# A nanobody at the surface of a PIN domain

The target is a PIN domain protein from the Terrabacteria group: MFVLDASALLAFLQEEPGCQRVEQTLGQGVVSAANWSEVIQKLISRGADVSLATNLLFSYGLKVREVSESDAVAAAQMWQPGTSLSLGDRLCLALGKRLNATVLTADKAWGEGNGIEQIR

The starting binder is a nanobody (VHH): QWQLVESGGGLVQAGGSLRLSCTASGFTFRLRLMGWYRQTAGNEREWVALILSTGSTAYADSVKGRFTISRDNAKNTVYLQMNSLKPEDTAVYYCTAGVIEEDGGWEQYWGQGTPVTVSS

The target site includes helical residues such as Phe12, Leu13, Gln14, Glu23, Arg46, Leu52, Leu56 and Tyr60, with acidic Glu15, Glu16 and Asp49 in loops. Numbering runs sequentially along each chain, without an antibody scheme. Every structure and outcome here is computed, not measured.

The starting nanobody has no reliably predicted placement on the target. Each variant is built from, and compared with, the parent sequence, meaning the best design so far.

## CDR3 and its neighbouring loops

The first variant makes G98V and D103G in CDR3, the third binding loop, and is more likely to bind, by the model. Neither new residue touches the target consistently, so contacts do not explain this. Moving a flexible glycine may change the loop's preferred shape. Both substitutions are kept.

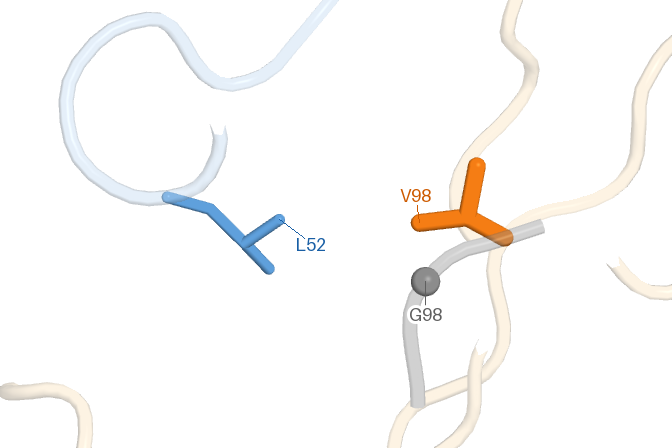
G98V beside target Leu52, with the old side chain gray, the new one orange and target residues blue. Each close-up shows one of several predicted models, with close polar atoms joined by dashes; a bond that most other predictions lack is treated as absent in the text.

With T54S in CDR2 and G104R in CDR3, predicted binding is stronger. Binder Thr54 grazed target Glu15 and Glu23, whereas serine grazes only Glu23. Position 104 trades a backbone hydrogen bond to target Gln14 for a glancing contact with Arg46. These faint contacts explain little, but both substitutions enter the parent sequence.

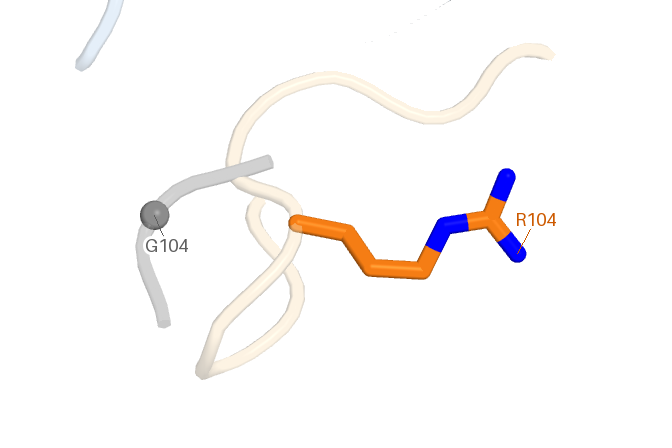
G104R, with the old binder laid onto the new pose and no target residue near enough to draw.

G105T and E107S, both in CDR3, leave predicted binding about the same. Position 105 shifts its light touch from target Gln14 to Arg46, while 107 stays unengaged. Elsewhere, new bonds to target Glu23 and Glu16 may offset a lost hydrogen bond from binder Tyr37 to target Asp49. The parent sequence stands.

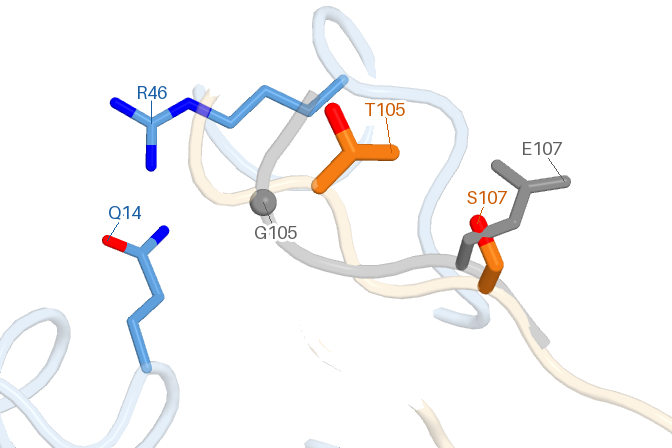
G105T and E107S with target Gln14 and Arg46.

## CDR1, CDR2 and the target's glutamates

A variant with R32K in CDR1 and S56A in CDR2 is expected to be a much weaker binder and is dropped. Binder Arg32 hydrogen-bonded to the backbone of target Phe12 and Leu13 and formed a salt bridge with Glu15, while Ser56 bonded to target Glu23. Lysine lacks arginine's branched array of donors and alanine has no hydroxyl, so either could explain why the model now finds no convincing complex.

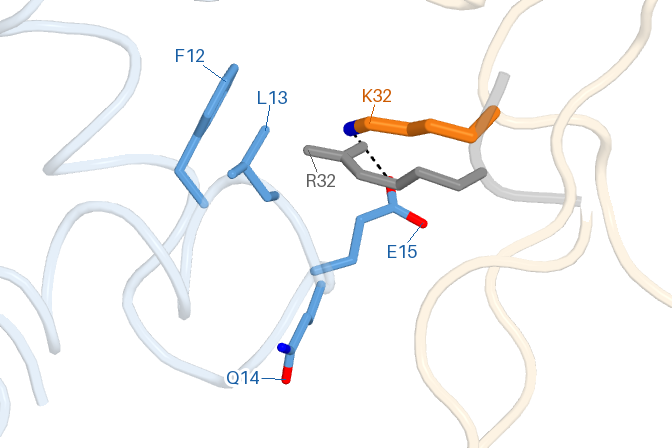
R32K with target Phe12, Leu13, Gln14 and Glu15.

Pairing F29Y in CDR1 with E102R in CDR3 gives a near tie by the score. Neither position has a lasting target contact before or after. Binder Leu52 gains packing on target Tyr60, and Ser54 a hydrogen bond to target Glu23, without evident benefit. The pair is not kept.

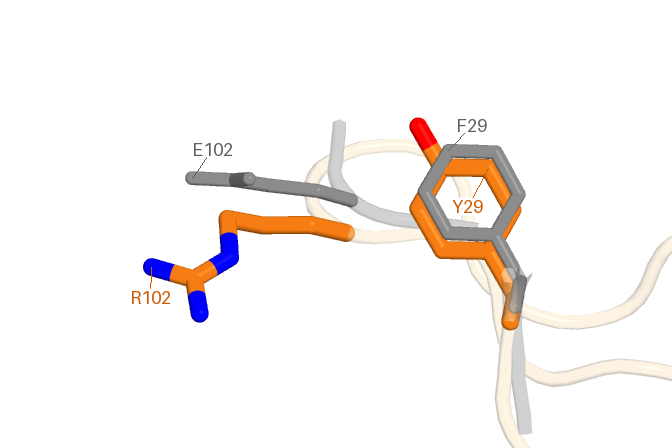
F29Y and E102R, with no target residue close enough to draw.

L33V, S53E and I100E, one in each CDR, make the nanobody far less likely to bind, by the model, and are discarded. The original residues packed on target Leu52, hydrogen-bonded to Glu15 and packed on Gln14, respectively. The variant cannot be placed reliably. Repulsion between the new glutamate and target Glu15 is plausible, as is lost packing.

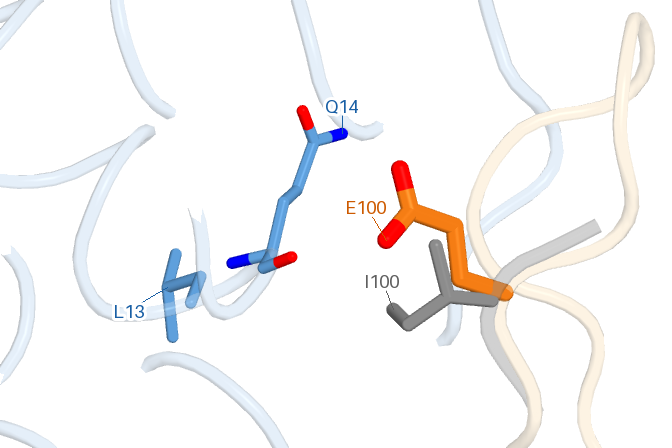
I100E near target Leu13 and Gln14, with the variant laid onto the earlier design's pose.

F29Y returns alongside E101R in CDR3, and predicted binding is essentially unchanged. Neither position engages the target steadily in either form, which may be why even a charge reversal is tolerated. The parent sequence stays.

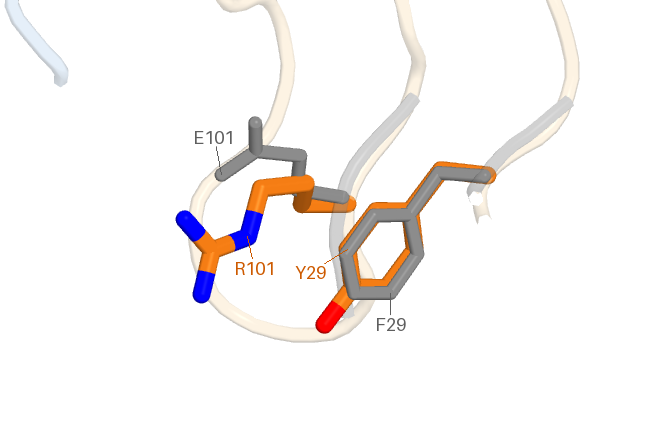
F29Y and E101R, with no target residue within drawing distance.

S53H and S56L in CDR2, with Q108H in CDR3, are markedly inferior by the score and are set aside. Binder Leu56 packs on target Glu23 and Tyr60, making a backbone hydrogen bond to the latter, and position 108 moves from target Asp49 to Leu52. However, both serines' bonds to the target glutamates vanish, as does Arg32's bond to target Leu13. Added packing apparently cannot replace them.

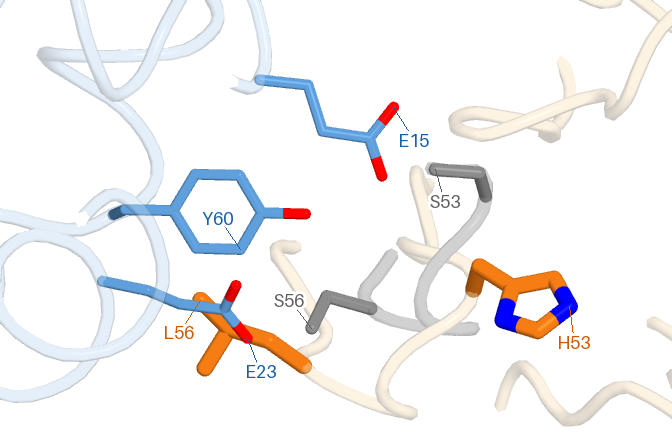
S56L and S53H with target Glu15, Glu23 and Tyr60.

## The hydrophobic patch and the surface around target Gln14

Combining E101R, G105T and E107S in CDR3 makes predicted binding much stronger, and this becomes the parent sequence. Only Thr105 touches the target, brushing Arg46 where glycine brushed Gln14. Elsewhere, binder Leu52 and Ser56 gain packing on target Tyr60, Ser54 bonds to target Glu23, and two interactions with target Asp49 fade. All three substitutions and most of these gains appeared in neutral variants, so the contacts do not readily explain so large an effect.

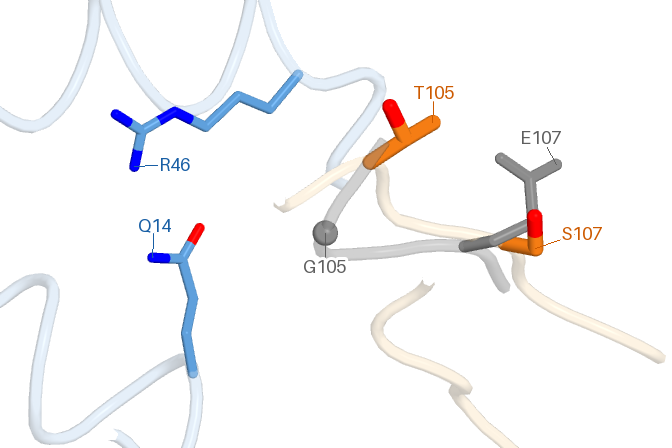
G105T and E107S beside target Gln14 and Arg46.

Introducing L52Y in CDR2 and V98Y in CDR3 gives a far inferior variant by the score, which is not retained. Binder Leu52 nestled against target Phe12, Leu56 and Tyr60, while Val98 skimmed target Leu52. No dependable complex is predicted with the tyrosines, perhaps because one or both rings are too bulky.

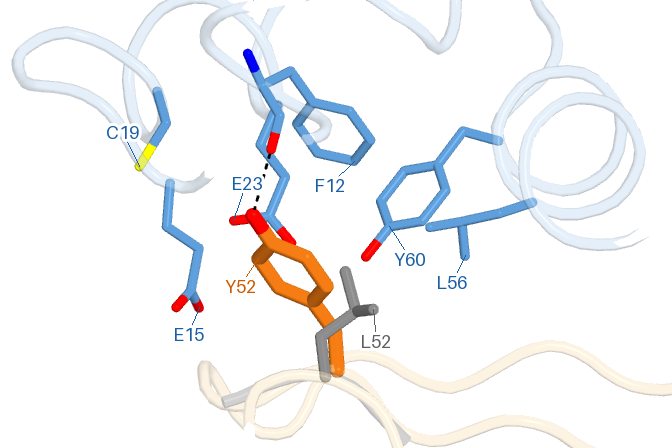
L52Y among target Phe12, Glu15, Cys19, Glu23, Leu56 and Tyr60.

Next come S53I in CDR2 and R104Y in CDR3, and predicted binding is much weaker. Isoleucine cannot reproduce serine's hydrogen bond to target Glu15. In the parent sequence, Arg104 now lies against target Gln14 and Arg46 and forms a salt bridge with Glu16. Tyrosine keeps contact with Gln14 but has no charge for that bridge. Either polar loss could matter, and neither substitution is kept.

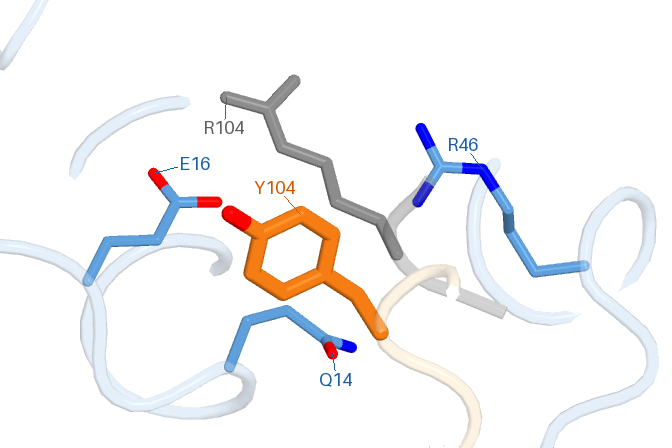
R104Y with target Gln14, Glu16 and Arg46.

A58N in CDR2, with W106Y and Q108H in CDR3, is far less likely to bind, by the model, and is dropped. Binder Ala58 and Gln108 made only marginal contacts. Trp106, however, packed on target Leu13, Gln14, Leu43 and Ala48, hydrogen-bonded to Gln14 and paired backbone to backbone with Arg46. Losing its broad ring is the likeliest cause, though the variant has no trustworthy placement to inspect.

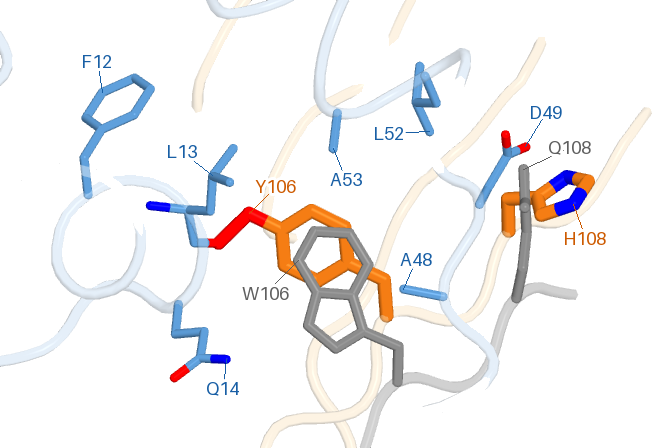
W106Y and Q108H with target residues including Leu13, Gln14, Ala48, Asp49 and Leu52.

When R32K in CDR1 accompanies L50W in CDR2, the variant is expected to be a weaker binder. Tryptophan extends leucine's contact with target Leu52 to Asn55, Leu56 and Tyr60, but neighbouring binder residues lose or change partners. Lys32 forms a salt bridge with target Glu15 and keeps the bond to Phe12's backbone, losing that to Leu13. The missing bond or the repacking may be responsible. The parent sequence remains.

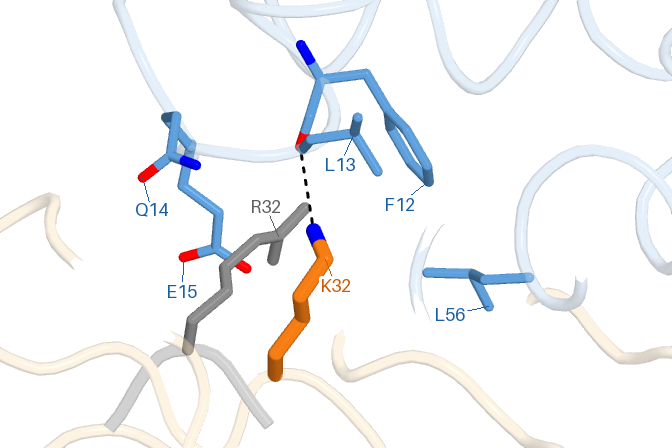
R32K with target Phe12, Leu13, Gln14, Glu15 and Leu56.

L31I in CDR1, plus E102S and R104G in CDR3, is inferior by the score and is not carried forward. Positions 31 and 102 have no stable target contact either way. Gly104 makes a backbone bond to target Gln14 but gives up the Glu16 salt bridge, and binder Trp106 loses its hold on Gln14. This suggests that Arg104 also helps position the tryptophan.

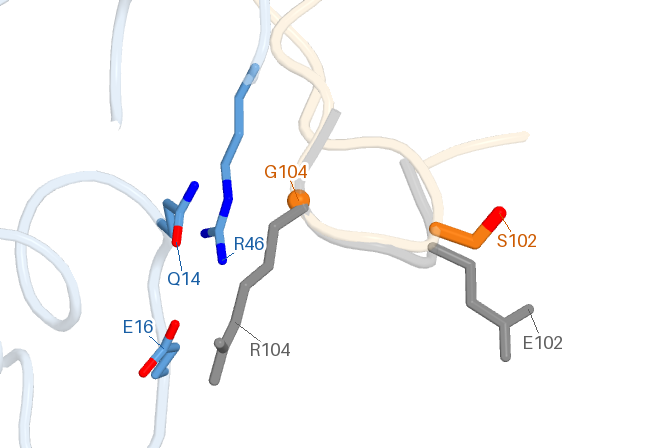
R104G and E102S with target Gln14, Glu16 and Arg46.

S54T and R104G restore two starting residues, and predicted binding weakens sharply. Threonine preserves the hydrogen bond to target Glu23, while glycine only skims target Gln14 and Arg46. Again the salt bridge goes and binder Trp106 releases Gln14, pointing to position 104 without isolating it. Both reversions are rejected.

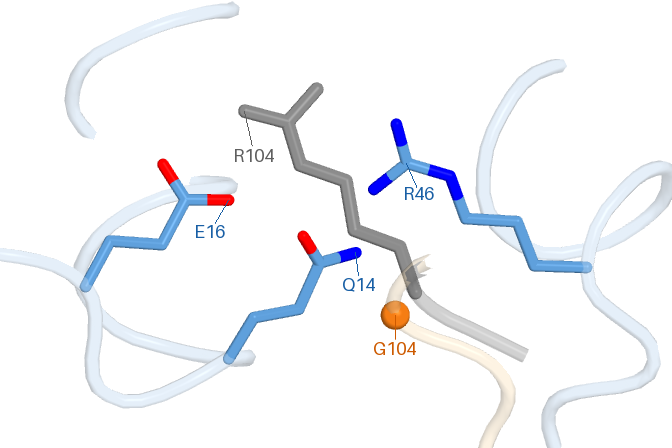
R104G beside target Gln14, Glu16 and Arg46.

The CDR2 pair L50E and A58S is expected to bind much more weakly and is left behind. Both new residues hydrogen-bond to target Ser59, and Ser58 packs on target Tyr60, exceeding alanine's slight contacts. Yet position 50 no longer packs on target Leu52, and binder Trp106 loses target Gln14. Placing a charge beside a hydrophobic surface may cost more than the new bonds return.

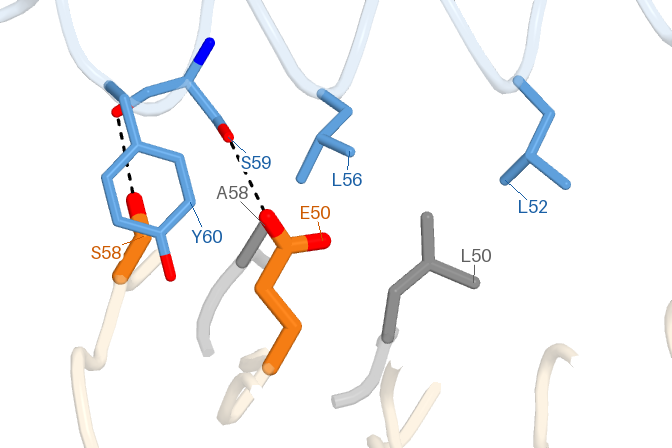
L50E and A58S with target Leu52, Leu56, Ser59 and Tyr60.

With R32N in CDR1 and R104D and W106N in CDR3, binding is far less likely, by the model. Three large side chains that gripped the target from Phe12 to Glu16 become short ones, and aspartate could repel Glu16 where arginine attracted it. No credible complex emerges, and the parent sequence holds.

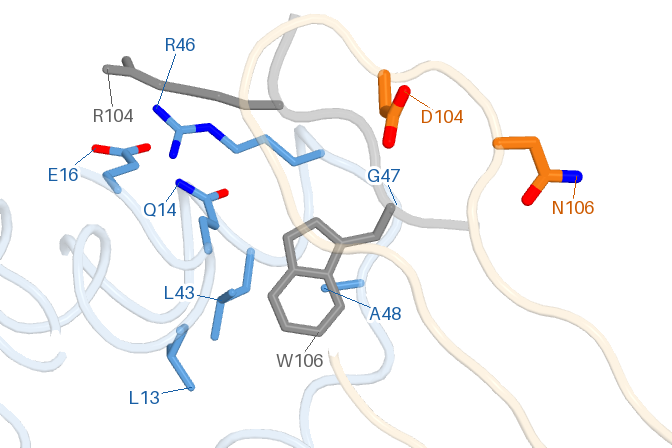
W106N and R104D near target Leu13, Gln14, Glu16, Leu43 and Arg46, with the variant laid onto the earlier design's pose.

S54N in CDR2 and W106Y in CDR3 prove greatly inferior by the score and are not adopted. The nanobody shifts on the target. Asn54 rests on target Tyr60 instead of bonding to Glu23, and Tyr106 keeps target Leu13 but leaves Gln14, Leu43, Arg46 and Ala48 for Leu52 and Leu56. Binder Arg32 also loses its bond to Leu13. An aromatic ring alone may not suffice at 106, although S54N could contribute.

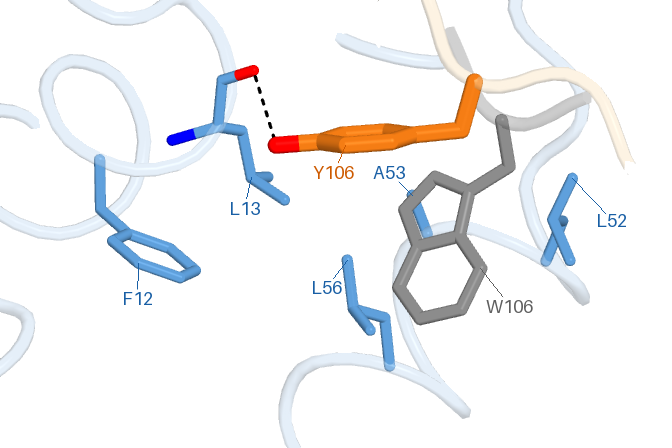
W106Y with target Phe12, Leu13, Leu52, Ala53 and Leu56, the old binder laid onto the new pose.

## The whole interface

The best design overall carries T54S, G98V, E101R, D103G, G104R, G105T and E107S. Its interface is confidently modelled, and its predicted binding is far stronger than the starting design's.

Its sequence is: QWQLVESGGGLVQAGGSLRLSCTASGFTFRLRLMGWYRQTAGNEREWVALILSSGSTAYADSVKGRFTISRDNAKNTVYLQMNSLKPEDTAVYYCTAVVIREGRTWSQYWGQGTPVTVSS

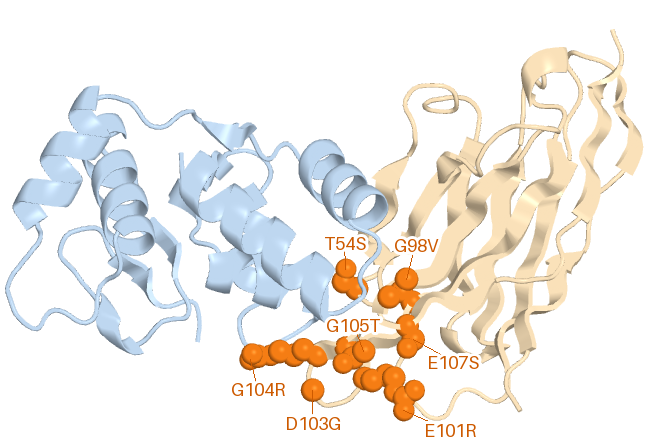
The final complex, target pale blue and binder pale orange, with side chains that differ from the start as orange spheres.

The predictions favor a binder that surrounds the target's Phe12 to Glu16 stretch. Arginine at binder position 32 bonds to its backbone, tryptophan at 106 spans Leu13 and Gln14, and isoleucine at 100 adds packing. Arginines at 30 and 104 pair with target Glu15 and Glu16, the latter despite nearby target Arg46 and Arg120.

They also favor small hydroxyl side chains at binder positions 53, 54 and 56 for target Glu15 and Glu23, and leucines at 33, 50 and 52 for the target's hydrophobic Phe12, Leu52, Leu56 and Tyr60. CDR3 residues with little direct contact can matter in combination.

Because substitutions always came in groups, individual preferences remain inferences. With that caution, the predictions argue against replacing binder Arg32, Arg104 or Trp106, enlarging the CDR2 serines, or putting charges or bulky rings in place of the packing leucines.